# Minibinder edits against DinB

The target is the damage-inducible protein DinB from Chloroflexota.

Target sequence: MNIQDIHFLFEYNYWGNKKILSACKNVTQEQFLASGDFPYGGLRGTLLHIVDGERLWRVLFETQRVTEDEDLIADDFPTFESLEKKFQEEEKLMHAYLSKLKDEDMESHLKYTTTEGVQRDRILWHCFYHLVNHGTQHRSEAAALLTSYGSSPGDLDVTVFLNELKK

Starting binder: SDPNLTPAEQRKVRQRRLRLEHKRLLRQLGNAYVGNAPDAVVAAIKGDIQAVMDQLAEVTDGDAAAMAELRREVRLVEKRPAFFSFGGL

Modelled complex:
């Protein structure tokens, strides 16, 4: 994996987020807040987990430290618009971080200690792949909820993203 | 607490702190289950969760919907702890 491949992965990630967030504009406040049976609850909880994961990994990439003090909680996002703003802010911050990287950084090692005291040593591009894949998993849960509310985000396949790039 | 805050603002600050602590403790419980921690360690984490939930019940005036959501999150950790272990880290 080179830096151009990583930029492609993150462009897909943000395209997927944009599809989900656009579909969210058509749900009611009640649907946004409704409880659900997915691992992080309903629509708000699922979206929050996506962006909180992006924030947590970005801070880890920037500082080589895992911290829980900056964890996001649902109480801070009473409306969809407040959560959408958080997605936009996080995308900007991640772009700023990624813009500093070179090809030689892709095989570099990210070393850190988890909150449980476990020492980790991971190849950096593996962590980028994990974050995008994590987004795909939870976007699928959000898409299921949105479809049940009559506001499907449509097809989130990478090949759909590729077709849109050709236009 | 901050003396420049109204009583309502002070409650919101405390509620936010307790919600963050609850989230952290759920993560610890998930990790403890996945790691096959001793029963005593699991029980201690559950005790800490209950203490936080008691304080959240107090600060939310026992809001039934809010407390039901917190209890559901605890049950979900016990049922599917791997989702809370942060296996991504």
């Amino acid at each position: 994996m080179n830096i151009q491949d990583i930029h492609f992965l993150f462009e897909y990630n943000y395209w997927g987020n944009k599809k989900i967030l656009s579909a969210c504009k058509n749900v009611t406040q009640e649907q946004f807040l409704a409880s659900g049976d997915f691992p992080y609850g309903g629509l708000r909880g699922t979206l929050l987990h996506i962006v909180d994961g992006e924030r947590l990994w970005r801070v880890l990439f920037e500082t080589q430290r895992v911290t829980e003090d900056e964890d996001l909680i649902a109480d801070d996002f009473p409306t969809f618009e407040s959560l959408e703003k958080k997605f936009q802010e996080e995308e900007k911050l991640m772009h700023a971080y990624l813009s500093k990287l070179k090809d030689e950084d892709m095989e570099s090692h990210l070393k850190y200690t988890t909150t449980e005291g476990v020492q980790r040593d991971r190849i950096l591009w593996h962590c980028f792949y994990h974050l995008v894949n994590h987004g795909t998993q939870h976007r699928s849960e959000a898409a299921a909820l949105l479809t049940s509310y009559g506001s499907s985000p449509g097809d989130l396949d990478v090949t759909v993203f590729l077709n849109e790039l050709k236009k | 607490s901050d003396p420049n805050l109204t009583p309502a603002e002070q409650r919101k600050v405390r509620q936010r702190r307790l919600r963050l602590e609850h989230k952290r403790l759920l993560r610890q419980l998930g990790n403890a289950y996945v790691g096959n921690a001793p029963d005593a360690v699991v029980a201690a984490i559950k005790g800490d969760i209950q203490a936080v939930m008691d304080q959240l019940a107090e600060v939310t005036d026992g809001d039934a919907a809010a407390m039901a959501e917190l209890r559901r999150e605890v049950r979900l950790v016990e049922k599917r702890p791997a989702f809370f272990s942060f296996g991504g880290l």

All structures and effects on binding described here are computed estimates, not measurements.

## N31H/F84H

The binder's Asn31, in helix 1, hydrogen-bonds to target Glu116, while Phe84, in its C-terminal loop, only grazes target Pro39. Changing both to histidine is predicted to boost binding, and this mutant becomes the incumbent, the design on which further edits are made.

His31 keeps the same contacts, whereas His84 rests against target Pro39 and Tyr40 and hydrogen-bonds to the Pro39 backbone. That bond may explain the gain, though the edits are not tested separately.

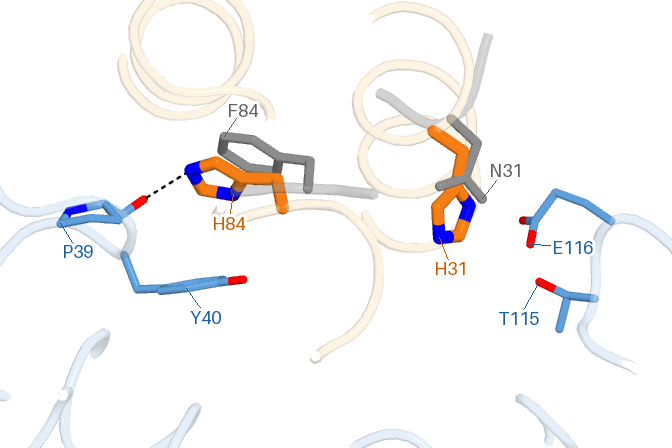
N31H/F84H, with old side chains in gray, new ones in orange, and target Pro39, Tyr40, Thr115 and Glu116 in blue. Dashes in these pictures mark polar contacts in a single prediction; the text follows the consensus of the predictions, so the two can differ.

## L20F/L89Y

Binder Leu20, in helix 1, lies against target Asp71 and Ile73. The binder's last residue, Leu89, nestles among target Leu56, Trp57, Val66 and Tyr112. Making both aromatic is predicted to be severely damaging, so the leucines stay.

No reliable bound arrangement emerges. One or both sites may lack room for a ring.

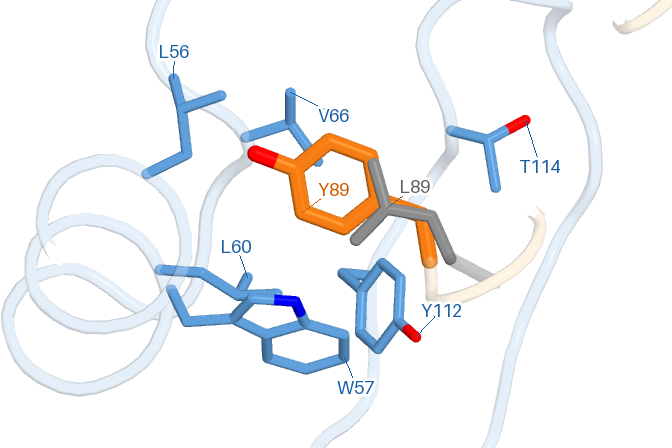
L89Y with target Leu56, Trp57, Leu60, Val66, Tyr112 and Thr114.

## K23R/G88N

Binder Lys23, in helix 1, forms a salt bridge with target Asp52, touches Asp71 and hydrogen-bonds to the Leu72 backbone. Gly88, in the binder's loop, brushes target Trp57 and Arg122. Substituting arginine and asparagine, respectively, is computed to be unfavorable, and neither is kept.

Arg23 retains the lysine's contacts and adds a salt bridge to target Asp71, while Asn88 remains peripheral. The contacts do not explain the loss.

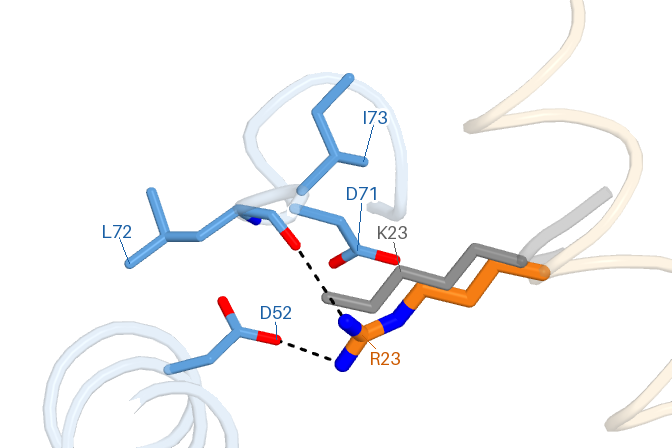
K23R with target Asp52, Asp71, Leu72 and Ile73.

## F83S

In the binder's loop, Phe83 leans on target Pro39, and its backbone hydrogen-bonds to target Tyr40. Serine here is predicted to be tolerated, with no gain to displace the incumbent.

Ser83 makes no lasting contact, which suggests that the ring contributes little.

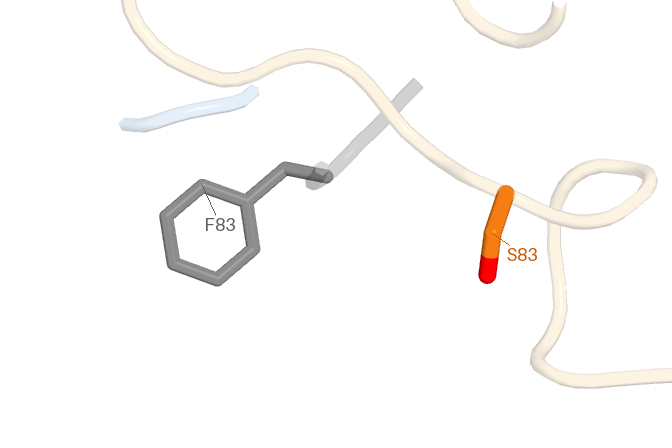
F83S, with the old binder superimposed on the new pose and no target residue near enough to draw.

## K23I

This edit puts isoleucine in place of binder Lys23, the partner of target Asp52 and the Leu72 backbone. It is predicted to diminish binding sharply and is dropped.

The mutant cannot be placed on the target with confidence. A short, branched hydrocarbon can make neither of lysine's polar bonds and probably suits these acidic surroundings poorly.

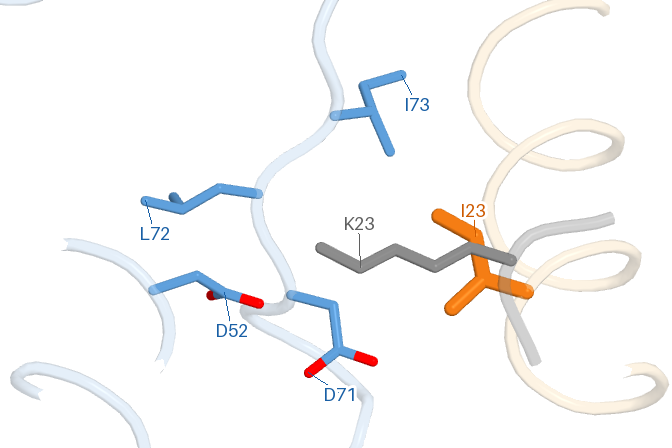
K23I with target Asp52, Asp71, Leu72 and Ile73.

## R72Y

Binder Arg72, in helix 3, touches target Ser35. The predicted effect of tyrosine is positive, and the mutant takes over as incumbent.

Tyr72 keeps that contact, reaches target Gly41 and hydrogen-bonds to the Gly36 backbone. Either a closer fit to this target loop or the removal of a positive charge could be responsible.

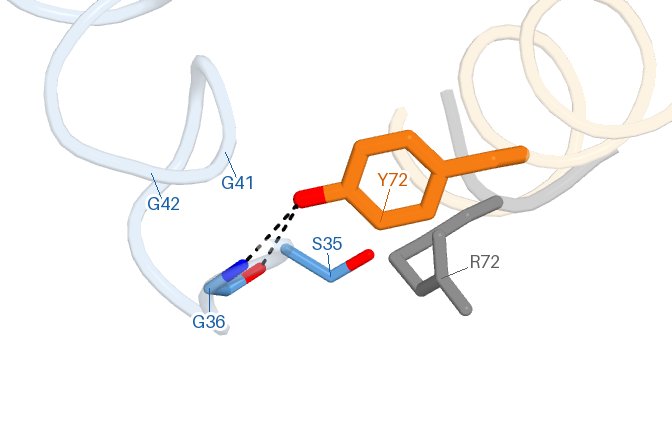
R72Y with target Ser35, Gly36, Gly41 and Gly42.

## R80Y

Arg80, in the binder's loop, hydrogen-bonds to the backbone of target Asp37. Replacing it with tyrosine is predicted to be advantageous, and the edit is carried forward.

Tyr80 preserves the bond and lays its ring along target Asp37, Phe38 and Pro39. Nearby, binder Phe83 gains contact with target Tyr40 and His138. Aromatic rings sit well against proline, so added packing is the likely benefit.

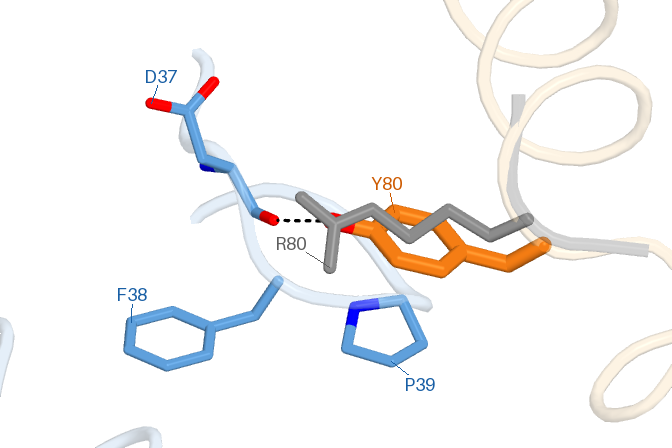
R80Y with target Asp37, Phe38 and Pro39.

## F83S again

Binder Phe83 now touches target Pro39, Tyr40 and His138. Exchanging it for serine is predicted to be harmless, and the incumbent stands.

Ser83 still touches target Tyr40 and keeps the backbone hydrogen bond to it. Even a ring with several neighbors can apparently be dispensable.

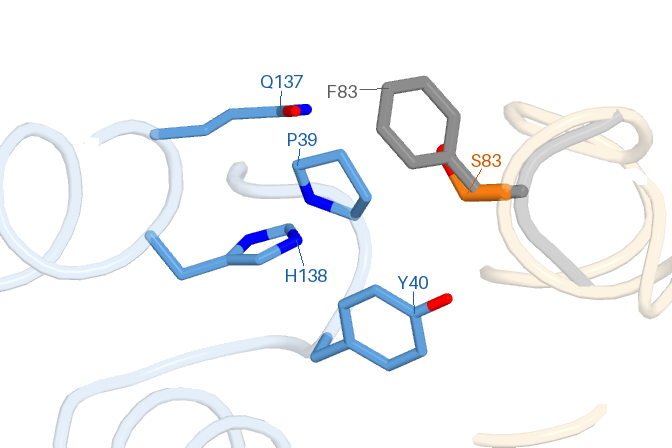
F83S with target Pro39, Tyr40, Gln137 and His138.

## K23W/Y80W

Tryptophan replaces both binder Lys23, paired with target Asp52, and binder Tyr80, which covers target Asp37 to Pro39. The predicted effect is negative, and the mutant is set aside.

Trp23 trades all of the lysine's contacts for one with target Tyr40. Trp80 keeps the packing but loses the hydrogen bond. Losing the lysine plausibly matters, although these paired edits cannot show that, and it is unclear why the setback is milder than with K23I.

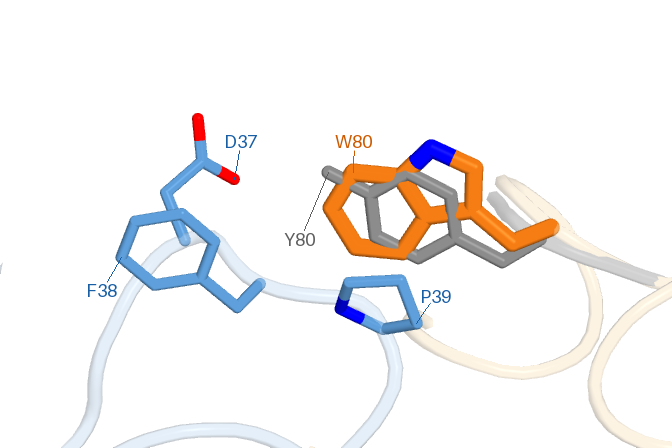
Y80W with target Asp37, Phe38 and Pro39.

## L76V

Binder Leu76, in helix 3, sits against target Tyr40 and Gly41. Shortening it to valine is predicted to be very harmful, so leucine remains.

Val76 touches target Pro39 instead, and binder Leu89 loses a backbone hydrogen bond to target Tyr112. Leucine's particular reach and shape may be needed to seat the helix.

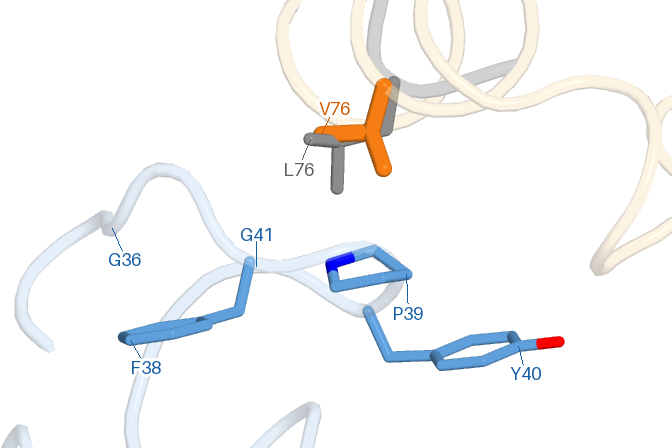
L76V with target Gly36, Phe38, Pro39, Tyr40 and Gly41.

## Y80F

This edit removes the hydroxyl from binder Tyr80, a residue hydrogen-bonded to the target's Asp37 backbone. It is computed to be neutral, and the incumbent keeps tyrosine.

Phe80 lacks the bond but still covers target Asp37, Phe38 and Pro39, supporting the idea that the ring is what counts.

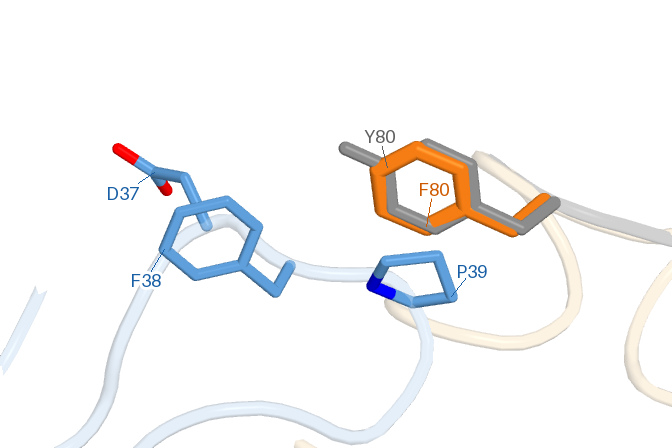
Y80F with target Asp37, Phe38 and Pro39.

## F86Y

Phe86, in the binder's loop, makes only glancing contact with target Arg120. Tyrosine is predicted to be tolerated without improving binding, and is not adopted.

Tyr86 finds no stable partner, so neither ring seems to do much here.

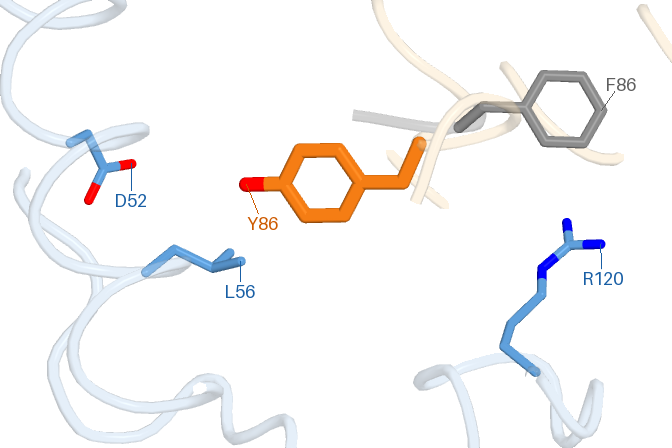
F86Y with target Asp52, Leu56 and Arg120.

## H31N/F86D

Binder His31, resting on target Glu116, reverts to asparagine, and binder Phe86, loosely beside target Arg120, becomes aspartate. The pair is predicted to be helpful and gives the next incumbent.

Asn31 still touches Glu116. Asp86 hydrogen-bonds to target Thr114 and Thr115, and to the backbone of Thr115 and Glu116. A small carboxylate is well suited to accepting bonds from hydroxyls and backbone amides, a likely source of the gain, though the reversion may contribute.

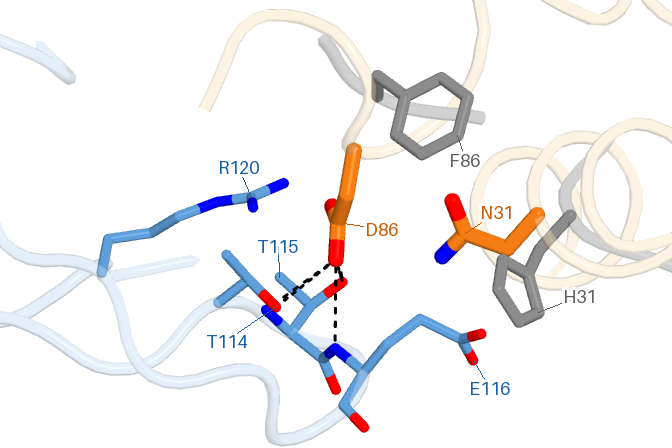
H31N/F86D with target Thr114, Thr115, Glu116 and Arg120.

## A66Y/Y72E

In the binder's helix 3, Ala66 has no persistent target contact, while Tyr72 engages target Ser35, Gly36 and Gly41. Changing them to tyrosine and glutamate, respectively, is computed to be favorable, and both edits enter the incumbent.

Tyr66 lies against target Asp75 and hydrogen-bonds to it, while Glu72 retains only the Ser35 contact. Binder Gln15 also gains a hydrogen bond to target Asp75, and binder Arg75 a salt bridge to target Asp37. These additions may outweigh the lost contacts, but neither edit can be credited alone.

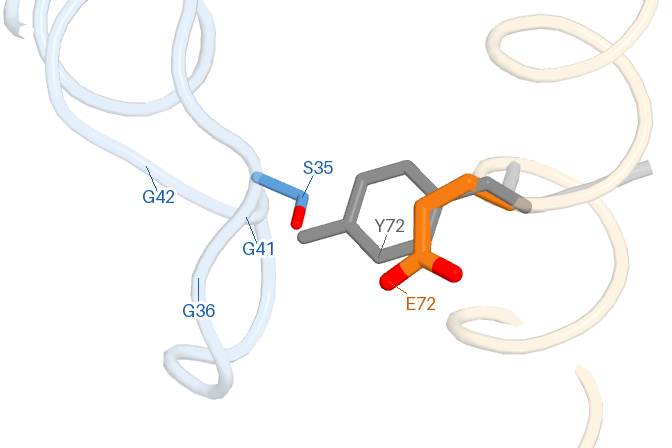
Y72E with target Ser35, Gly36, Gly41 and Gly42.

## Q15R/N31R

In the binder's helix 1, Gln15 hydrogen-bonds to target Asp75, and Asn31 now bonds to target Thr115 while touching Glu116. With arginine at both positions, the predicted effect is negligible, and the incumbent is unchanged.

The arginines form salt bridges with target Asp75 and Glu116, but binder Asp86 lets go of target Thr114, and binder Arg27 of target Thr115. Gains and losses may cancel.

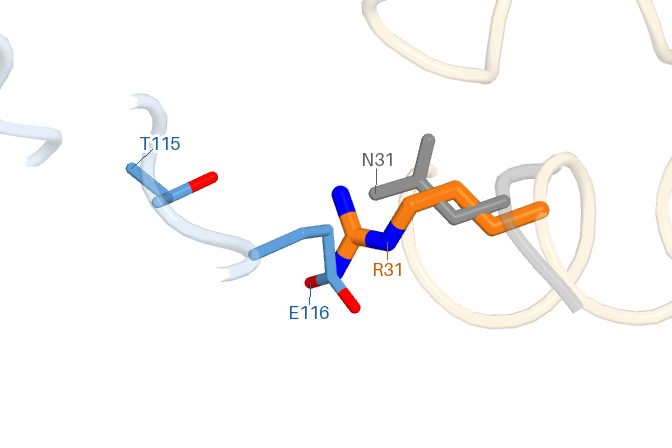
N31R with target Thr115 and Glu116.

## L76Y/H84M

Binder Leu76 and His84 both touch target Tyr40, and His84 hydrogen-bonds to the target's Pro39 backbone. Replacing them with tyrosine and methionine is predicted to diminish binding greatly, so neither edit is retained.

Tyr76 spreads over target Gly36, Pro39, Tyr40 and Gly41 and bonds to the Gly36 backbone, but Met84 scarcely reaches Tyr40 and loses the histidine's bond. Binder Glu72 and Tyr80 also give up contacts. Crowding at position 76, the missing histidine, or both could be the cause.

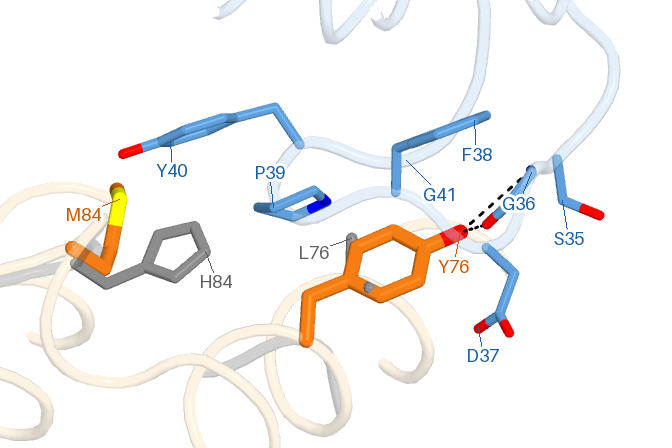
L76Y/H84M with the target loop from Ser35 to Gly41.

## The resulting design

The best design overall is the incumbent produced by A66Y/Y72E. It differs from the start by A66Y/R72E/R80Y/F84H/F86D and is predicted to bind far better.

Final binder: SDPNLTPAEQRKVRQRRLRLEHKRLLRQLGNAYVGNAPDAVVAAIKGDIQAVMDQLAEVTDGDAAYMAELREEVRLVEKYPAFHSDGGL

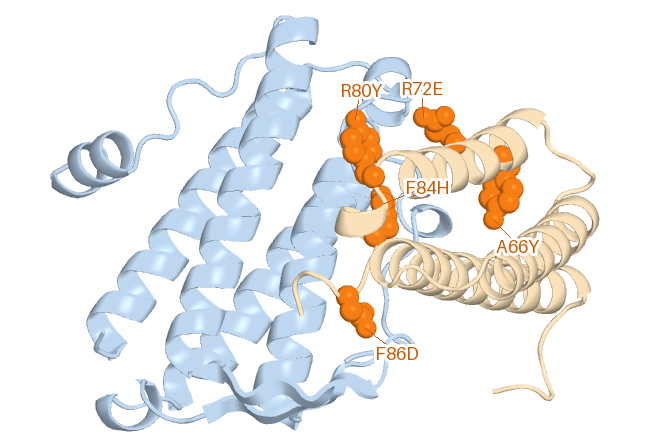
The whole final complex, with the target pale blue, the binder pale orange and side chains that differ from the start as orange spheres.

## What DinB wants from a binder

The predictions favor a positively charged helix 1 facing the target's acidic residues. Binder Lys23, paired with target Asp52, has the clearest support. Binder Arg16, Arg19 and Arg27 add salt bridges but are not tested by edits.

Against the target loop from Ser35 to Gly41, the favored binder has leucine at 76, tyrosine or phenylalanine at 80, and histidine at 84. Elsewhere it has aspartate at 86 for target Thr114 to Glu116, and tyrosine at 66 for target Asp75, together with glutamate at 72. Support for His84, Asp86, Tyr66 and Glu72 comes only from paired edits. Binder position 83 does not appear to need a ring.

The predictions argue against replacing binder Lys23, changing the size of Leu76, or making Leu20 and Leu89 aromatic together. Extra salt bridges or broader contacts do not reliably improve predicted binding, particularly when existing ones are lost in exchange.